# Editing a minibinder against a Parapedobacter DUF3037 protein

The target is a DUF3037 domain-containing protein from Parapedobacter.

Target sequence: MNAKTYNHALLQYRHSQALGEVMNIGLIAYFPTHRQLAFLYPENLNRLRFAYNIIPEKTIRGYFSVFSKRVEEFNANPGLFPKGKIDESFQRFVENEFLPADSSALQFGQYCTSVLYTDDIEHIKAQLYNQYLSVFQH

Starting binder sequence: SKSIKTAKEVIKLMKKVKKFKKIPKIKEILKDVLKIVKEIEEEFEVEYGGLIAILVALDILSEEYNISEEDLKKLRKFFSKNYKKKAKEILKEN

Folding the sequences together gives this model.
Amino acid sequence: MNAKTYNHALLQYRHSQALGEVMNIGLIAYFPTHRQLAFLYPENLNRLRFAYNIIPEKTIRGYFSVFSKRVEEFNANPGLFPKGKIDESFQRFVENEFLPADSSALQFGQYCTSVLYTDDIEHIKAQLYNQYLSVFQH
Amino acid sequence: SKSIKTAKEVIKLMKKVKKFKKIPKIKEILKDVLKIVKEIEEEFEVEYGGLIAILVALDILSEEYNISEEDLKKLRKFFSKNYKKKAKEILKEN
């Protein structure tokens, strides 16, 4: 018997190439069993504002909006996206349809495959948010 | 940049379609799309922002111009449909 899995990756913000730092500001997940894509992001960017003096907040929120809308489009009508590519390689699909790997300020990284320990994907999304993004809510 | 050149080509194609001429301030909106894509490329040091940068620009402008959700969907769909085709054509010319 094969364990069911899902995929996820972090949206990472690099303020400056010279710093060599990234901050995780979002998360994309795909649940093959449910054929559902999700994008999670924090309500505010206070952690970024505390870390850096000036950030491109309007642009970052624009990316949040676009990624959320593309996820909605995928879930509503996956035929608008390349057929079967997400099942072949989650990483390649994300790089082709969301954000290319050569973006200097924003990139998806830390691609992981995890065990689908429950069919309640809303619970899994809440746990992913708490694990990776809730630090922004202080 | 390749993103700006591609966006200009898609805009040329869009100008031939009558339904987009009815969108209030469409000429200003499309000019501002190019301006914002250029700003994103400079700010994020990305030459290949591509379709996503255009969609980000449209979302930003939808608030400034009060673009209806219906019109925004039409614009997003047209760019999504035509961007990759025009980008491929530009790469073949090089």

All structures here are computed, and the effects on binding are predictions that no experiment has tested.

## Helix 4 and the stretch leading into it

What does E64P do in binder helix 4, where Glu64 has no steady contact with the target?

The candidate is predicted to bind worse than its parent, the best design so far, and is set aside. It has no reliable bound pose, perhaps because proline disrupts the helix.

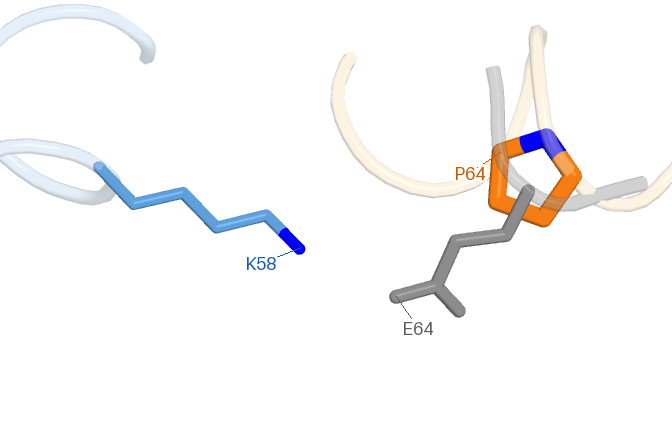
E64P near target Lys58, with the old side chain in gray, the new one in orange and the target residue in blue. These views use one predicted model apiece and draw its polar contacts as dashes; the text goes by what most predictions agree on, which may be fewer bonds.

Binder Tyr48, in a loop, only grazes target Pro100 and Asp102. How does Y48K fare?

Predicted binding is about the same, so the parent stays. Lys48 forms a salt bridge with target Asp102, but an exposed charge pair may gain little over contact with water.

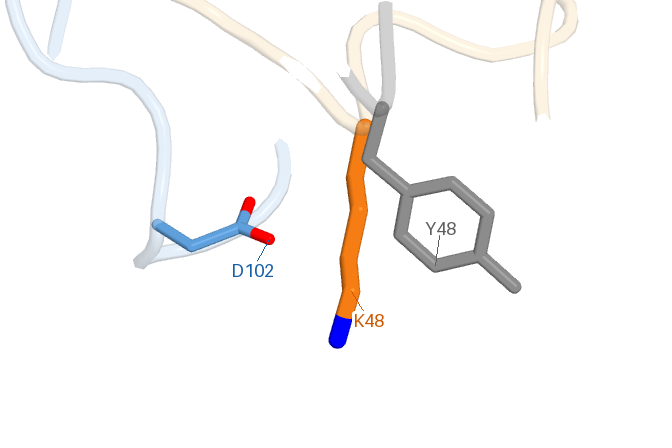
Y48K beside target Asp102.

Binder Ile40 in helix 3 rests on target Thr59, and binder Val56 in helix 4 lies against target Gly62, Tyr63 and Val66. What follows from I40E with V56L?

This candidate is predicted to bind far more weakly and is dropped. It cannot be placed on the target with confidence. A charge in a nonpolar contact or crowding by the larger leucine could be responsible.

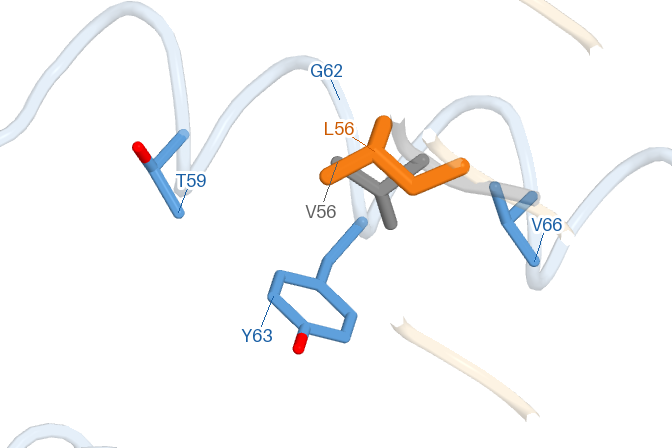
V56L among target Thr59, Gly62, Tyr63 and Val66.

In the binder's loop, Val46 brushes target Ser103 and Ser104, as Tyr48 does target Pro100 and Asp102. What comes of pairing V46T with Y48T?

The pair is predicted to bind better, and this candidate becomes the parent. Neither threonine contacts the target steadily, so the contacts do not explain the gain.

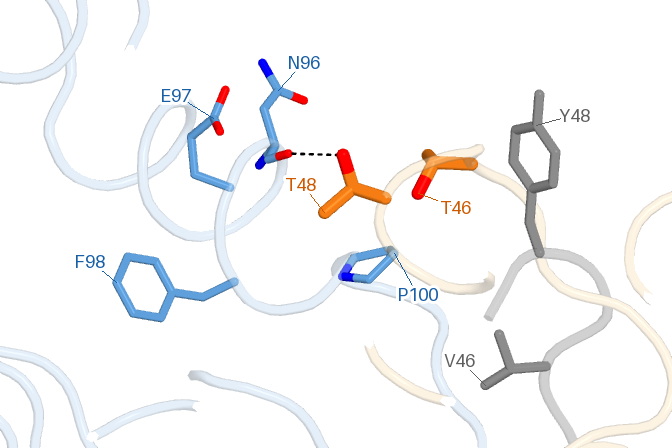
Y48T and V46T near target Asn96, Glu97, Phe98 and Pro100, with the old binder laid onto the new pose.

## The face of helix 4 and its surroundings

V56I adds a carbon where the binder's valine meets target Gly62, Tyr63 and Val66. What is the effect?

The candidate is predicted to bind far worse, so valine stays. Ile56 meets the same residues, but binder Ile40 loses target Tyr63, binder Ile52 loses target Arg70, and binder Asp59 loses its hydrogen bond to target Ser65. A glycine lets helices approach closely, and extra bulk opposite it may wedge them apart.

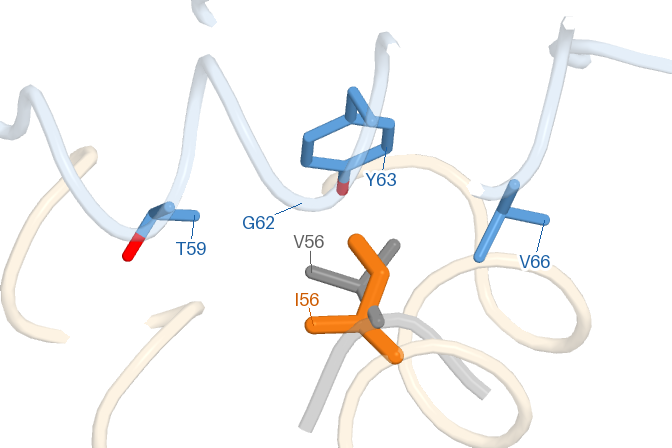
V56I with target Thr59, Gly62, Tyr63 and Val66.

On the same helix, binder Ile52 sits against target Tyr63, Val66 and Arg70, and binder Ile60 against target Lys58. How do I52L and I60H fare together?

Much weaker binding is predicted, and neither edit is kept. No dependable pose emerges. Leucine branches differently from isoleucine and histidine is more polar, so either could disturb the fit.

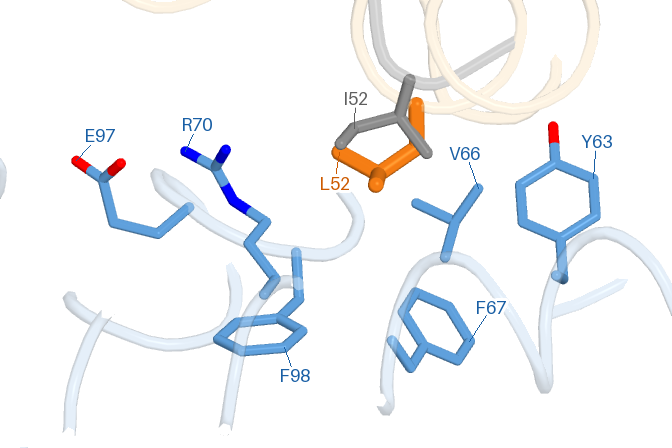
I52L surrounded by target Tyr63, Val66, Phe67, Arg70, Glu97 and Phe98.

Neither Glu41 in binder helix 3 nor Gly49 in the loop holds a steady target contact. What happens with E41K and G49L?

The candidate is predicted to bind more weakly, and the parent stands. Lys41 forms a salt bridge with target Asp102, and Leu49 lies against target Asn96, Phe98, Leu99 and Pro100. However, the pose shifts, parting binder Ile40 from target Thr59 and binder Ile52 from target Tyr63. The new contacts apparently fail to repay that loss.

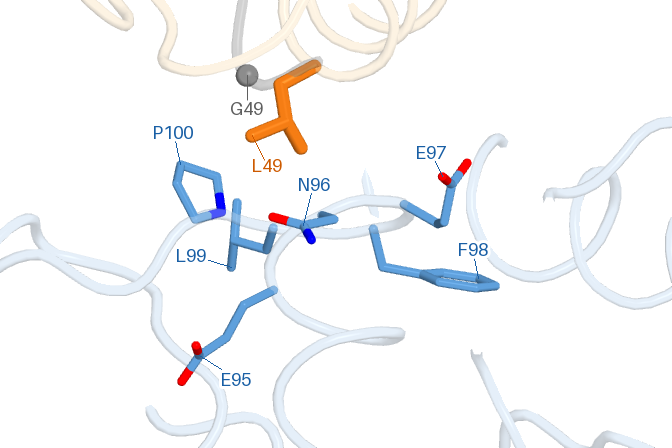
G49L alongside the target stretch from Glu95 to Pro100.

Binder Ala53 in helix 4 just reaches target Tyr63. What does removing its methyl group with A53G do?

With glycine the binder is predicted to bind worse, so alanine remains. Gly53 still grazes the tyrosine and binder Thr46 gains target Ser103, but binder Ile40 loses target Tyr63. Glycine's flexibility may loosen the helix.

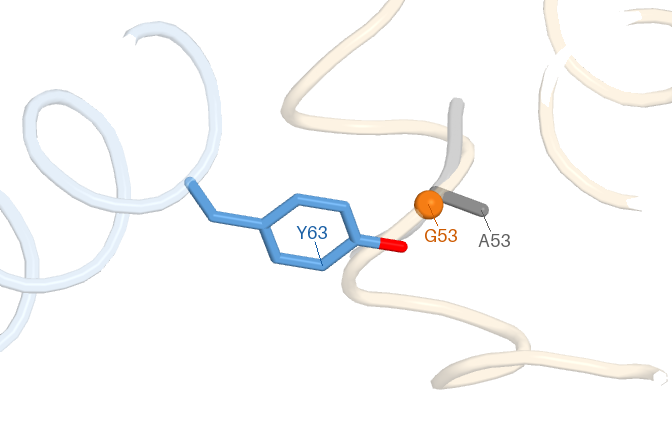
A53G next to target Tyr63.

## The loop and nearby helix positions

The parent's Thr48 has no lasting contact with the target. How does T48K compare?

This candidate is predicted to bind more tightly and becomes the parent. Lys48 rests against target Pro100, probably helped by its longer reach. Lysine made no clear difference earlier, but there it replaced tyrosine in a loop that still held Val46, so the comparison differs.

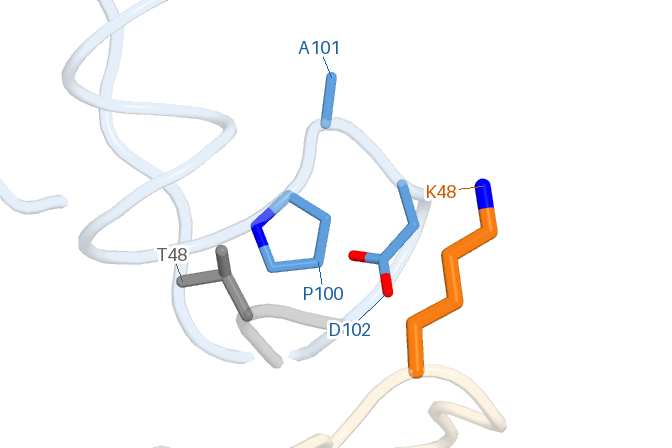
T48K near target Pro100, Ala101 and Asp102, with the old binder laid onto the new pose.

Binder Glu45 in the loop skims target Gln17, Ser103 and Ser104, while Leu55 in binder helix 4 leans on target Val66. What results from E45D with L55D?

The candidate is predicted to bind far more weakly and is discarded. Asp45 keeps the same faint contacts, and Asp55 keeps target Val66 while adding a salt bridge to target Arg70. Packing is lost between binder Glu43 and target Pro56, and between binder Arg76 and target Lys69. A charge against nonpolar valine is a plausible cost, though neither edit is tested alone.

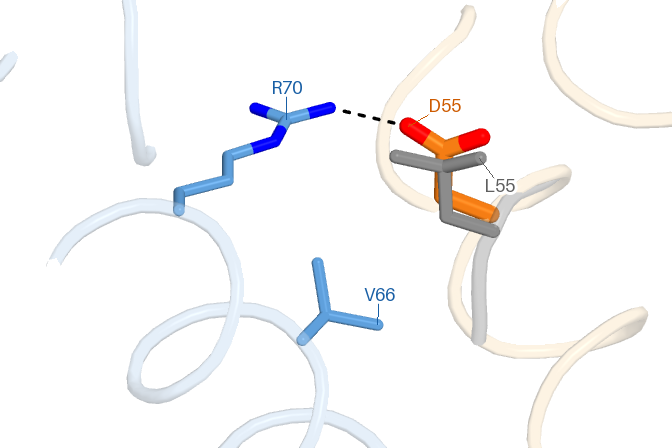
L55D with target Val66 and Arg70.

What if A53Y puts an aromatic ring where the binder's alanine lightly touches target Tyr63?

Far worse binding is predicted, and the parent is retained. Tyr53 still makes only glancing contact. Binder Ile40 loses target Tyr63, and binder Phe44 loses its backbone hydrogen bond with target Ala105. The rigid ring may disturb how the binder's helices sit together.

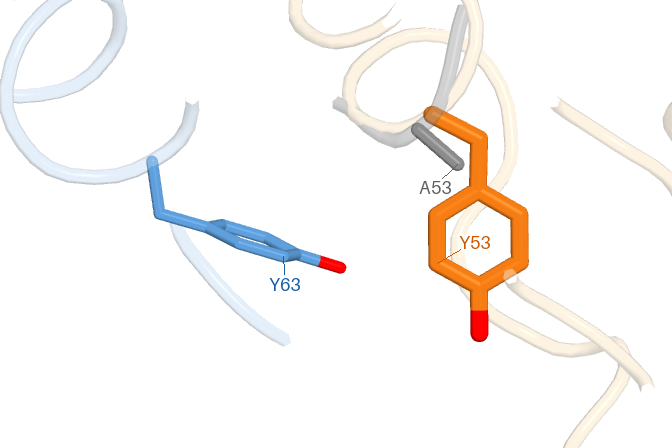
A53Y beside target Tyr63.

Binder Glu45 lies at the fringe of target Gln17, Ser103 and Ser104, and binder Ala53 at the fringe of target Tyr63. What do E45K and A53K do together?

The candidate is predicted to bind far better, and both edits are carried forward. Lys45 only brushes the target serines and Lys53 the target tyrosine, so direct contacts leave the gain unexplained. The added positive charge may help, but neither edit can be credited separately.

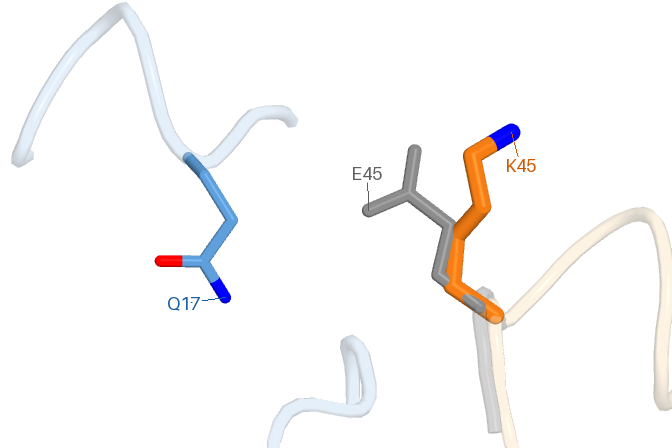
E45K near target Gln17.

## Helices 3 and 4 around target Thr59

Binder Ile60 lies along target Lys58. How does I60D, which offers that lysine an opposite charge, turn out?

It is predicted to bind worse, so isoleucine stays. Asp60 makes the salt bridge, but neighboring binder Asp59 loses its hydrogen bond to target Ser65. Nonpolar contact with the lysine's carbon chain may be worth more than pairing with its charge.

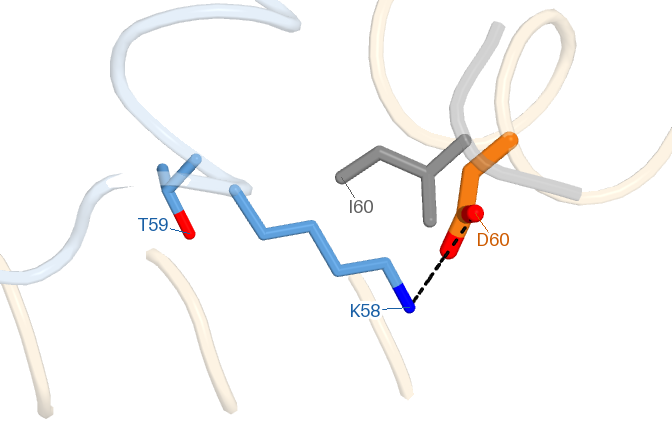
I60D with target Lys58 and Thr59.

Phe44 in binder helix 3 nestles among target Pro56, Thr59, Ala105 and Leu106, and its backbone hydrogen-bonds to that of Ala105. What does F44E do?

The candidate is predicted to bind much more weakly and is not kept. Glu44 touches and hydrogen-bonds to target Tyr63, and its backbone bonding moves to target Ser104. Binder Lys48 gains a salt bridge to target Asp102, while binder Thr46 loses its hydrogen bond there and binder Glu43 leaves target Pro56. The polar contacts probably cannot replace filling a largely nonpolar pocket.

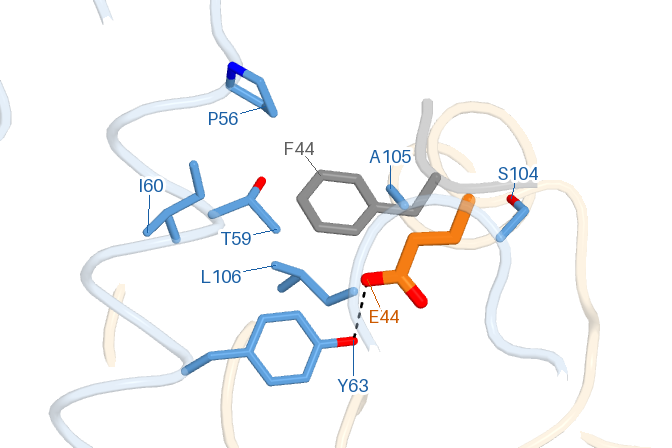
F44E among target Pro56, Thr59, Tyr63, Ser104, Ala105 and Leu106.

Binder Val56 still meets target Gly62, Tyr63 and Val66. How does V56I fare in the present parent?

Weaker binding is again predicted, though by a smaller margin, and valine is retained. Ile56 keeps the same neighbors and nothing is lost elsewhere, so crowding remains only an inference.

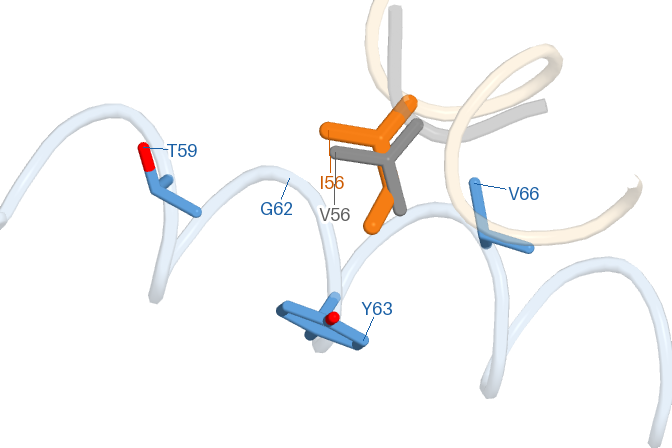
V56I facing target Thr59, Gly62, Tyr63 and Val66.

What happens when F44W enlarges the binder's ring amid target Pro56, Thr59, Ala105 and Leu106?

The candidate is predicted to bind worse, leaving the parent in place. Trp44 additionally reaches the target's Ile60 and Tyr63, and binder Lys45 gains a backbone hydrogen bond to target Ser103. Yet the backbone bond to target Ala105 disappears, as does binder Glu43's contact with target Pro56. The larger ring may push the backbone out of position.

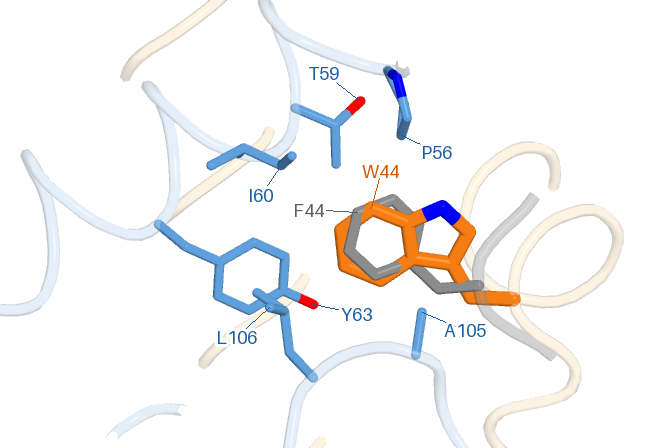
F44W among target Pro56, Thr59, Ile60, Tyr63, Ala105 and Leu106.

And what happens when F44L replaces that same ring with a smaller, branched side chain?

This candidate is predicted to bind better and becomes the parent. Leu44 contacts target Thr59, Tyr63, Ala105 and Leu106, giving up Pro56 but keeping the backbone bond to Ala105. Binder Lys84 loses its salt bridge with target Glu97. Leucine seems to fill the pocket while preserving the backbone pairing that glutamate and tryptophan both lose.

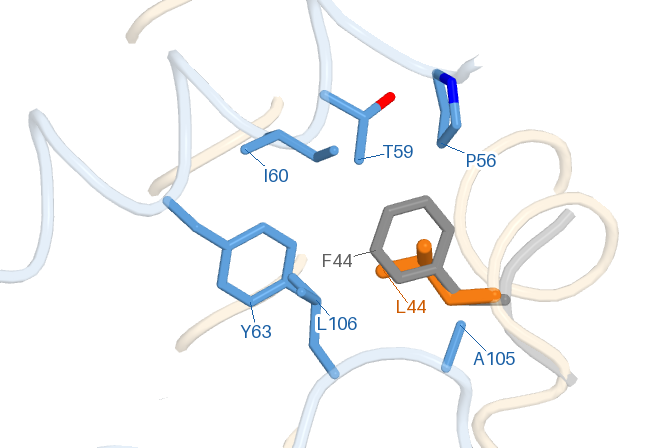
F44L among target Pro56, Thr59, Ile60, Tyr63, Ala105 and Leu106.

## The whole interface

The best design carries F44L, E45K, V46T, Y48K (by way of threonine) and A53K. It is predicted to bind far more tightly than the starting binder, with a confidently modeled interface.

Final binder sequence: SKSIKTAKEVIKLMKKVKKFKKIPKIKEILKDVLKIVKEIEEELKTEKGGLIKILVALDILSEEYNISEEDLKKLRKFFSKNYKKKAKEILKEN

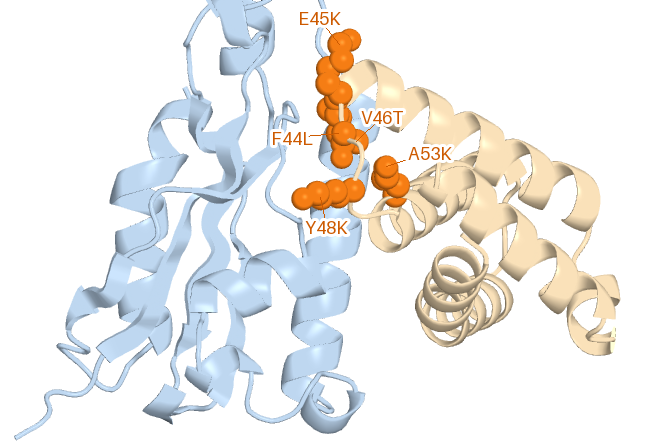
The final complex, with the target in pale blue, the binder in pale orange and side chains that differ from the start as orange spheres.

The predictions favor a closely fitted nonpolar face against the target helix that bears Lys58, Thr59, Gly62, Tyr63 and Val66. Binder Ile40, Ile52, Leu55, Val56 and Ile60 supply it. Single edits support valine over isoleucine at 56 and isoleucine over aspartate at 60, while evidence for the others comes from paired edits. At binder position 44, the preferred side chain is a medium-sized hydrophobic one that leaves the backbone bonded to target Ala105.

Polar contacts border this face in the model: binder Glu43 bonds to target Thr59, and binder Asp59 to target Ser65 and Lys69. In the binder's loop, Thr46 bonds to target Asp102, and Lys48 reaches target Pro100, Ala101 and Asp102. Lysines at binder positions 45 and 53 are favored as a pair, despite little direct contact.

The predictions disfavor acidic residues on the binder's nonpolar face, extra bulk at 44 or 56, glycine or tyrosine at 53, and proline at 64. They also suggest that a new salt bridge or a wider contact is a poor trade when it unseats the central packing.